# Nanobody replacements against Cx9C motif-containing protein 4

The target is Cx9C motif-containing protein 4 from Physcomitrium patens.

Target sequence: MPVVKEPCKQQACDIQSCLTKNAFNPERCLQAILNLQKCCDACDNKSTHCASVKPLLQQITKKAKVS

Starting nanobody, numbered sequentially along the chain: QVQLVESGGGLVQAGDSLRLSCAASGRTSSLKAIAWFRQAPGKEREFVAAIELDSGRTYYADSVRGRFTISKDNAKNTVNLRMNSLKSEDTAIYYCAATYVAGLRLVERAENYVYWGQGTQVTVSS

Co-folded model of the target and the binder:
Amino acid sequence: MPVVKEPCKQQACDIQSCLTKNAFNPERCLQAILNLQKCCDACDNKSTHCASVKPLLQQITKKAKVS
Amino acid sequence: QVQLVESGGGLVQAGDSLRLSCAASGRTSSLKAIAWFRQAPGKEREFVAAIELDSGRTYYADSVRGRFTISKDNAKNTVNLRMNSLKSEDTAIYYCAATYVAGLRLVERAENYVYWGQGTQVTVSS
Repeated sequence: MPVVKEPCKQQACDIQSCLTKNAFNPERCLQAILNLQKCCDACDNKSTHCASVKPLLQQITKKAKVS
Repeated sequence: QVQLVESGGGLVQAGDSLRLSCAASGRTSSLKAIAWFRQAPGKEREFVAAIELDSGRTYYADSVRGRFTISKDNAKNTVNLRMNSLKSEDTAIYYCAATYVAGLRLVERAENYVYWGQGTQVTVSS
């Protein structure tokens, strides 16, 4: 029986929950997004949830540079 | 899977200089910034300095600006904090930390750091 568990599902759920509570503003959910990136590094990006983390971090970083 | 190890702490006199080092190992390619934080007894952890790994841009807390210098050594994969003109209020445990984000408003917030070293004690006596 293949034991294929989708890694980082909890971190992805935490991001979605945070976004729902914060008017879909990823800047307010940075810590949840960082937790996903940490999980993705731990599993060598072997989760479908890892495709979204880099664009989200880039968006937050880009907005933080504009003063 | 990123390990940060601080070194260089110790006991010094006011006015002295000290150099802290933070050695990073493991999967470091996605990291965007390394910073130093410090925590004195009975106080909250505070931001000291950060360096963006790609650009080399540096950030300093007002309390250390002009006295401390953060730099990176690409050959040794270390980030250093040179602390000049030390004062008794600089006494604290100094922590190295790493994050996946850059930019001033992000790098000064401890909650944005996902990897932390064990800390190294700096004690400045008068």

All structures and outcomes here come from computational prediction, and none has been tested experimentally.

## CDR3 and the target's helices

Q: In the starting design, the first parent sequence, the binder's CDR3 residue Asn112 rests against target Leu30. What does Asn112Arg do?

A: It is predicted to be damaging and is dropped. The mutant cannot be placed on the target with confidence, so its contacts are unknown. A long, charged side chain may fit poorly beside a leucine.

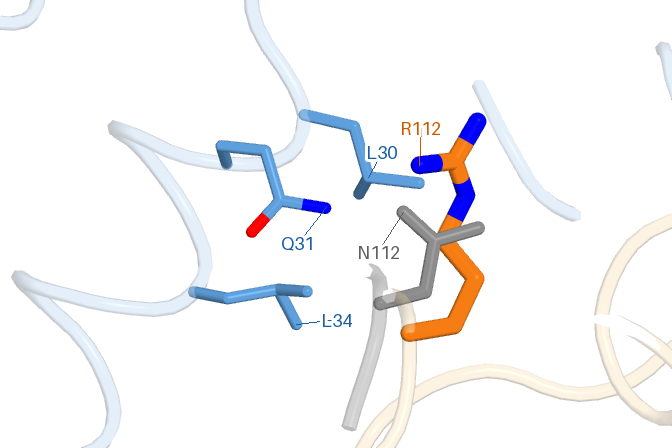
Asn112Arg is shown near target Leu30, Gln31 and Leu34, with the old side chain in gray, the new one in orange and target residues in blue. Throughout, dashed lines are the polar contacts of just the one model drawn; the discussion ignores those that don't recur across predictions.

Q: How does Asn112Trp fare at the same contact with target Leu30?

A: This replacement is also predicted to be deleterious, and Asn112 stays. Again no reliable arrangement emerges. Since both a charged and an aromatic side chain do worse, their shared bulk is a plausible cause.

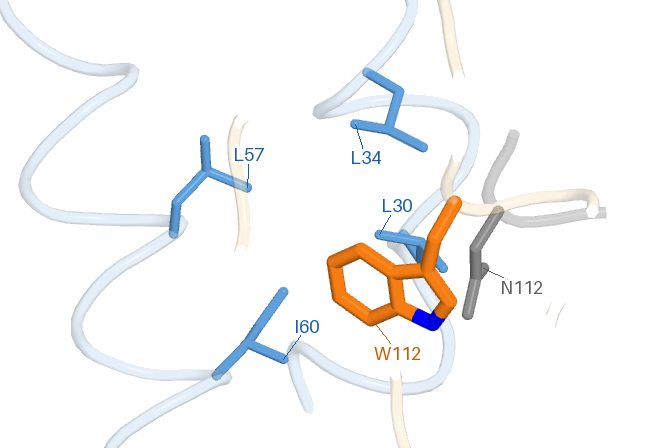
Asn112Trp is shown with target Leu30, Leu34, Leu57 and Ile60.

Q: Binder Tyr115, at the end of CDR3, lies against target Lys38. What follows from Tyr115Ile?

A: The change is predicted to be tolerated, but with no clear gain the parent sequence stands. Isoleucine keeps the contact, and binder Val114 now reaches Lys38 too. The lysine's hydrocarbon stem can apparently accept an aliphatic partner in place of a ring.

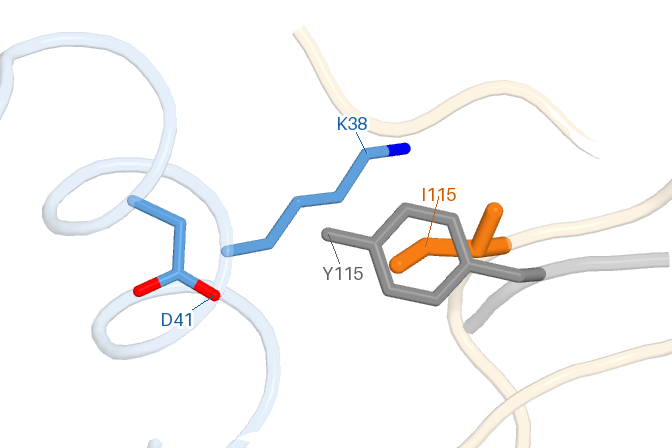
Tyr115Ile is shown with target Lys38 and Asp41.

Q: Glu111 in the binder's CDR3 touches target Gln31. What is the effect of shortening it with Glu111Asp?

A: The predicted effect is neutral, and Glu111 is retained. Aspartate carries the same charge but only grazes Gln31, suggesting that close contact here contributes little.

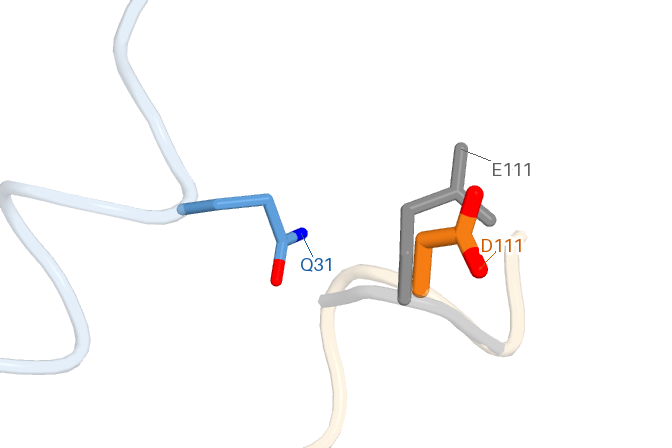
Glu111Asp is shown beside target Gln31.

Q: Binder Tyr100 in CDR3 sits against target Leu34, Gln37, Lys38 and Asp41, and hydrogen-bonds to Asp41. What happens with Tyr100Arg?

A: The replacement is predicted to be damaging and is not kept. The model is unsure how this mutant meets the target. Arginine could in principle pair with Asp41, but it may also bring a long, positive side chain too close to Leu34 and Lys38.

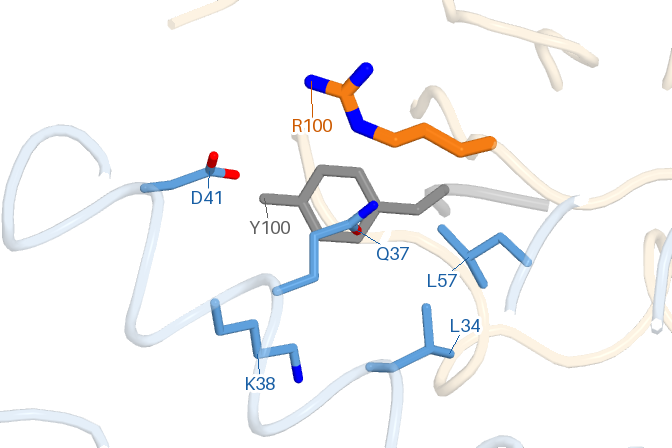
Tyr100Arg is shown with target Leu34, Gln37, Lys38, Asp41 and Leu57.

Q: The binder's next residue, Val101, lightly brushes target Leu30, Leu34, Leu57 and Thr61. How does Val101Gly compare with the parent sequence?

A: It is predicted to be deleterious, so valine remains. No dependable model of the complex results. Glycine may leave a gap over this largely hydrophobic patch, or make CDR3 too flexible.

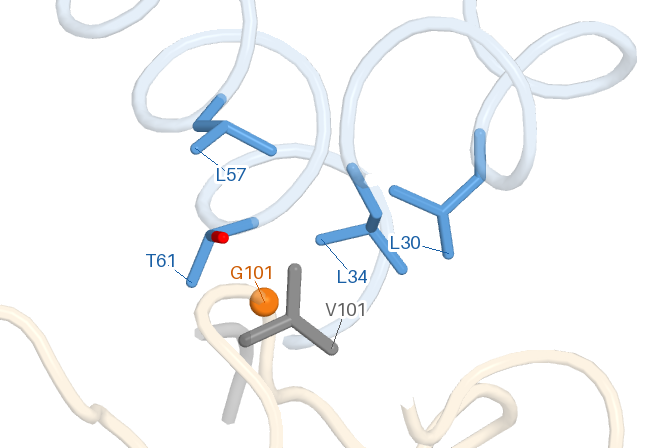
Val101Gly is shown with target Leu30, Leu34, Leu57 and Thr61.

Q: Leu106 in the binder's CDR3 contacts target Ala64. What comes of Leu106Phe?

A: Phenylalanine is predicted to be tolerated without advantage, and it is not adopted. Its ring spreads over target Leu30, Ile60, Thr61 and Ala64, while binder Arg105 also meets Ala64. The patch seems to accept either hydrophobic residue, and broader contact does not itself make a better design.

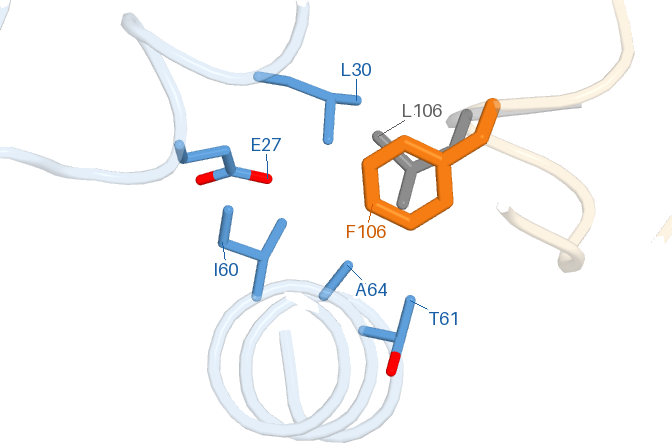
Leu106Phe is shown with target Glu27, Leu30, Ile60, Thr61 and Ala64.

Q: Binder Val114 in CDR3 leans on target Leu34. What does the polar replacement Val114Gln do?

A: It is predicted to be neutral, leaving the parent sequence unchanged. Glutamine still contacts Leu34, perhaps through its methylene groups while its amide stays accessible to water.

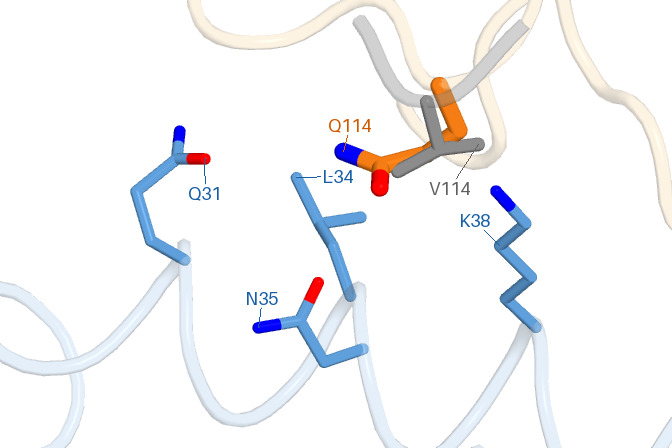
Val114Gln is shown with target Gln31, Leu34, Asn35 and Lys38.

Q: Tyr100Ser removes the binder ring that covers target Leu34, Gln37, Lys38 and Asp41 and hydrogen-bonds to Asp41. What is the result?

A: The loss is predicted to be tolerated, though it brings no gain and Tyr100 stays. Serine only skims target Leu34, Gln37 and Leu57. Elsewhere, binder Gln1 gains a backbone-to-backbone hydrogen bond with target Asp41, and binder Arg27 and Ser30 settle against target Asp44 and Gln37, respectively. These contacts may compensate. The ring therefore looks dispensable, and arginine's problem is probably what it introduces.

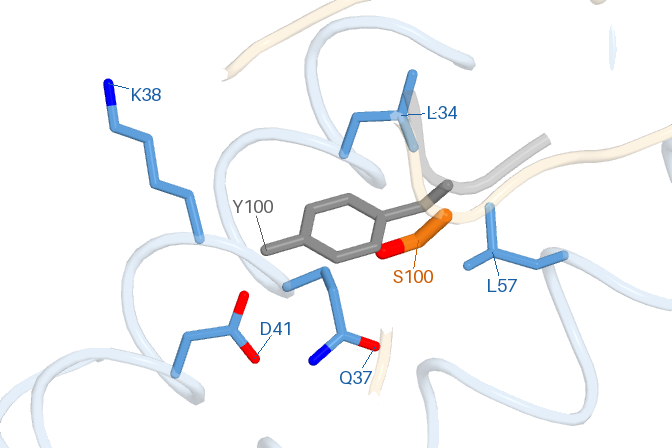
Tyr100Ser is shown with target Leu34, Gln37, Lys38, Asp41 and Leu57.

## CDR1 and the base of CDR3

Q: Binder Leu31 in CDR1 has no persistent contact with the target. What does Leu31Ile change?

A: The prediction is neutral, and leucine is kept. Isoleucine makes no lasting contact either, and a similar hydrophobic side chain probably leaves the loop much as it was.

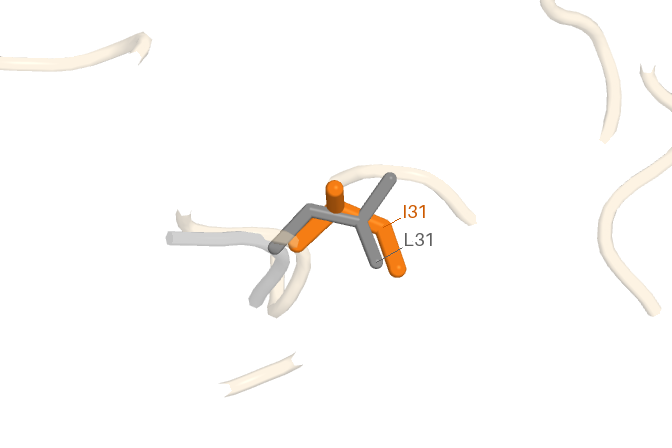
Leu31Ile is shown with no target residue close enough to draw.

Q: What happens when Tyr115Gln replaces the binder's ring beside target Lys38 with an amide?

A: Glutamine is predicted to be tolerated but no better, so it is not carried forward. It hydrogen-bonds to Lys38. Together with the isoleucine mutant, this suggests that engaging either the lysine's stem or its charged tip serves about equally well.

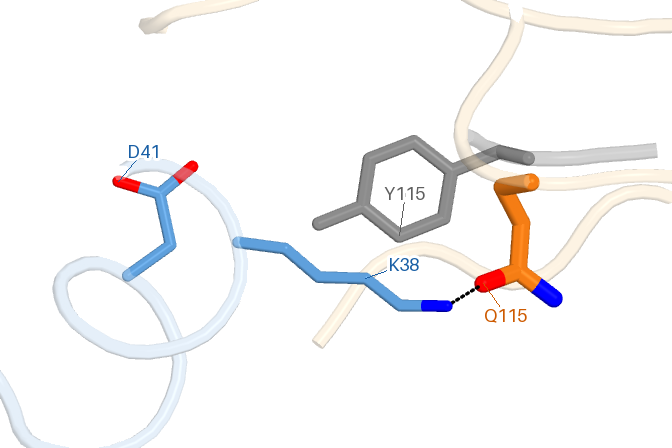
Tyr115Gln is shown with target Lys38 and Asp41.

Q: Arg27 in the binder's CDR1 forms a salt bridge with Asp44, in a target loop. How does Arg27Ser fare?

A: This replacement is predicted to be neutral, and the parent sequence keeps Arg27. The salt bridge disappears, and serine makes only glancing contact with target Asp41. The pair may be exposed to water, where opposite charges often add little.

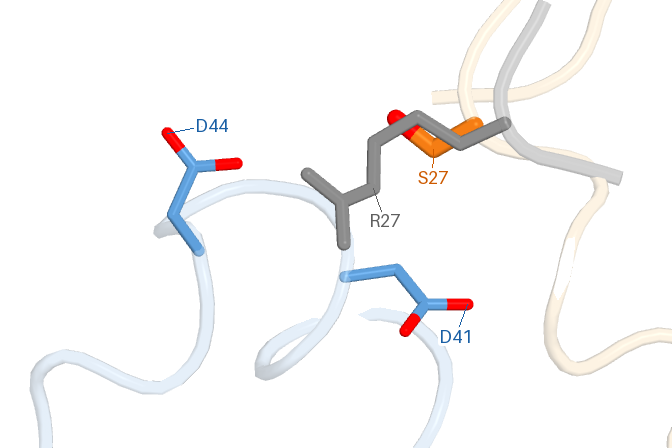
Arg27Ser is shown with target Asp41 and Asp44.

Q: Binder Tyr113 in CDR3 makes no sustained target contact. What is the effect of Tyr113Ala?

A: It is predicted to be advantageous, and this mutant becomes the parent sequence. Alanine also stays clear of the target. However, binder Arg105 gains hydrogen bonds to target Ser67, including its backbone, and binder Val114 gains contact with target Lys38. The effect seems indirect: removing the ring may let CDR3 settle differently.

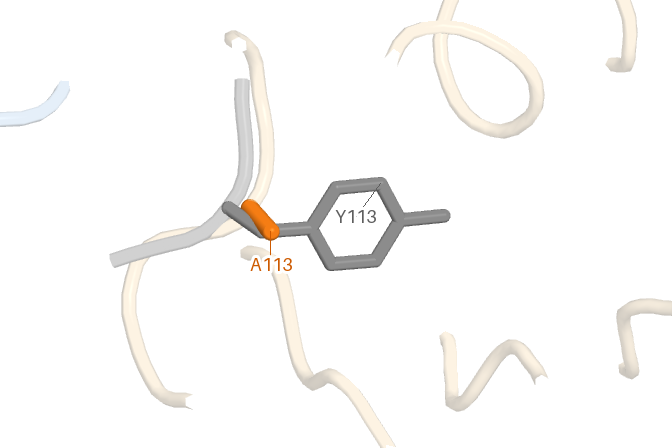
Tyr113Ala is shown with no target residue near enough to appear.

## CDR2, CDR3 and the target's C-terminal end

Q: The binder's Arg57, in CDR2, has no consistent partner on the target. What does the charge reversal Arg57Glu do?

A: The reversal is predicted to be beneficial and joins Tyr113Ala in the parent sequence. Glu57 itself only brushes target Lys65, but binder Glu52 now forms a salt bridge with that lysine. Exchanging a positive charge for a negative one probably makes CDR2 more welcoming to Lys65.

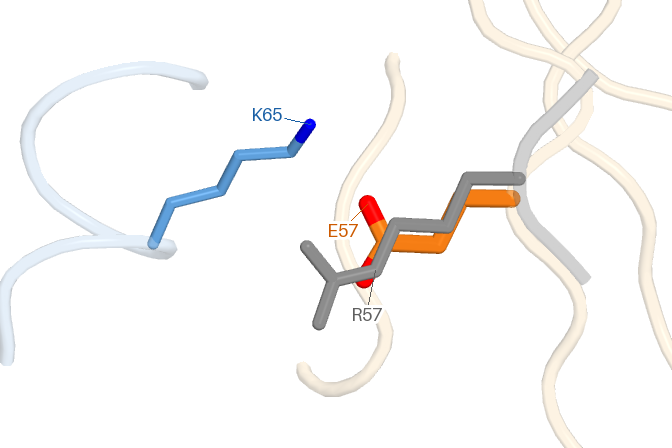
Arg57Glu is shown near target Lys65.

Q: Binder Arg105 in CDR3 now rests against target Ser67 and hydrogen-bonds to it. What follows from Arg105Leu?

A: Leucine is predicted to be damaging here, so Arg105 stays. The new side chain loses Ser67 and makes only faint contact with target Ala64. It lacks arginine's reach and hydrogen-bond donors, which likely suit this polar end of the target.

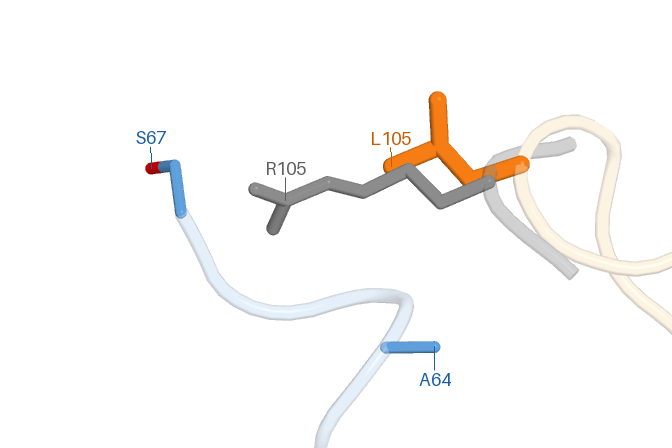
Arg105Leu is shown with target Ala64 and Ser67.

Q: Gly103 in the binder's CDR3 is in marginal contact with target Lys65. What does adding a methyl group with Gly103Ala do?

A: The addition is predicted to be advantageous, and the parent sequence takes it on alongside Tyr113Ala and Arg57Glu. Alanine fits against Lys65, and binder Val101 gains firm contact with target Leu57. The methyl may fill a small space while restricting the loop's motion.

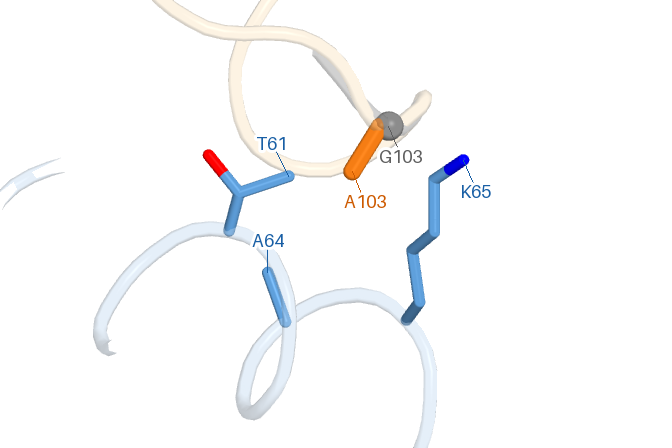
Gly103Ala is shown with target Thr61, Ala64 and Lys65.

Q: Binder Glu52 in CDR2 holds a salt bridge to target Lys65. How does the similarly sized but uncharged Glu52Gln compare?

A: It is predicted to be strongly deleterious and is discarded. Glutamine keeps no stable target contact. Binder Ala103 also loses target Lys65, binder Val101 loses target Leu57, and binder Gln1 loses a hydrogen bond to the backbone of target Lys38. Such widespread losses suggest that this charge pair helps position the whole nanobody.

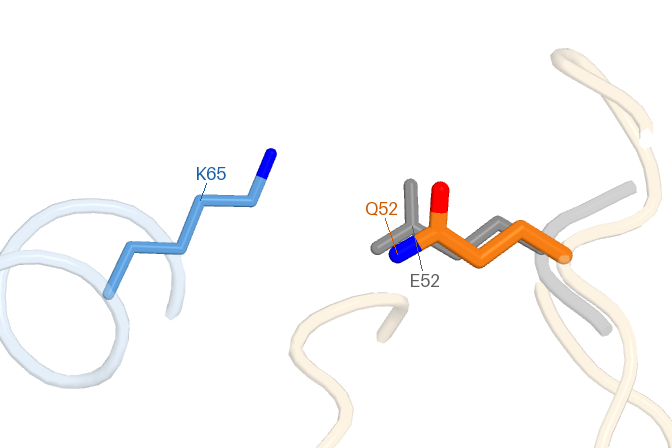
Glu52Gln is shown near target Lys65.

## What this target wants from a binder

The best design carries Arg57Glu, Gly103Ala and Tyr113Ala. It is predicted to be far better than the starting design, and its interface is modelled with confidence.

Final sequence: QVQLVESGGGLVQAGDSLRLSCAASGRTSSLKAIAWFRQAPGKEREFVAAIELDSGETYYADSVRGRFTISKDNAKNTVNLRMNSLKSEDTAIYYCAATYVAALRLVERAENAVYWGQGTQVTVSS

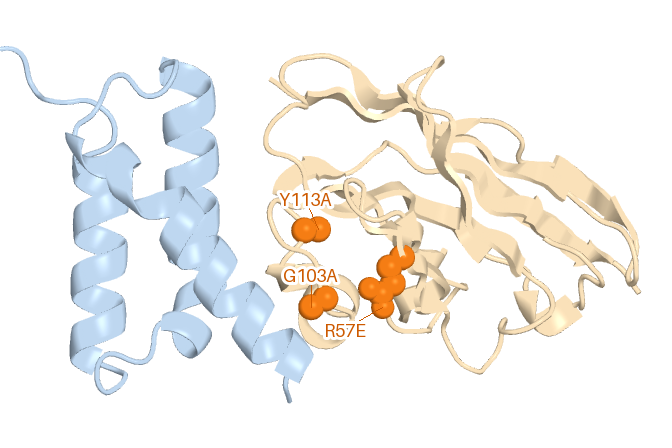
The final complex is shown with the target in pale blue, the binder in pale orange and side chains that differ from the start as orange spheres.

The predictions favor negative charge facing target Lys65: glutamate at binder position 52, supported by another at 57. They also favor a small alanine at binder position 103 against that lysine, and arginine at 105 to hydrogen-bond with target Ser67.

On the target's helices, they favor hydrophobic cover, with binder Val101 against target Leu30 and Leu57, and binder Leu106 against target Leu30, Ile60 and Ala64. The compact binder Asn112 is preferred beside target Leu30. Away from direct contact, alanine is favored over tyrosine at binder position 113.

Binder Tyr100 makes broad contact around target Leu34 and Asp41, yet serine can stand in for it. Binder positions 27, 31, 106, 111, 114 and 115 also tolerate the replacements tried, although these were tested only in the starting design.

On the binder, the predictions argue against bulky residues at 112, arginine at 100, glycine at 101, leucine at 105 and, most strongly, removing the negative charge at 52.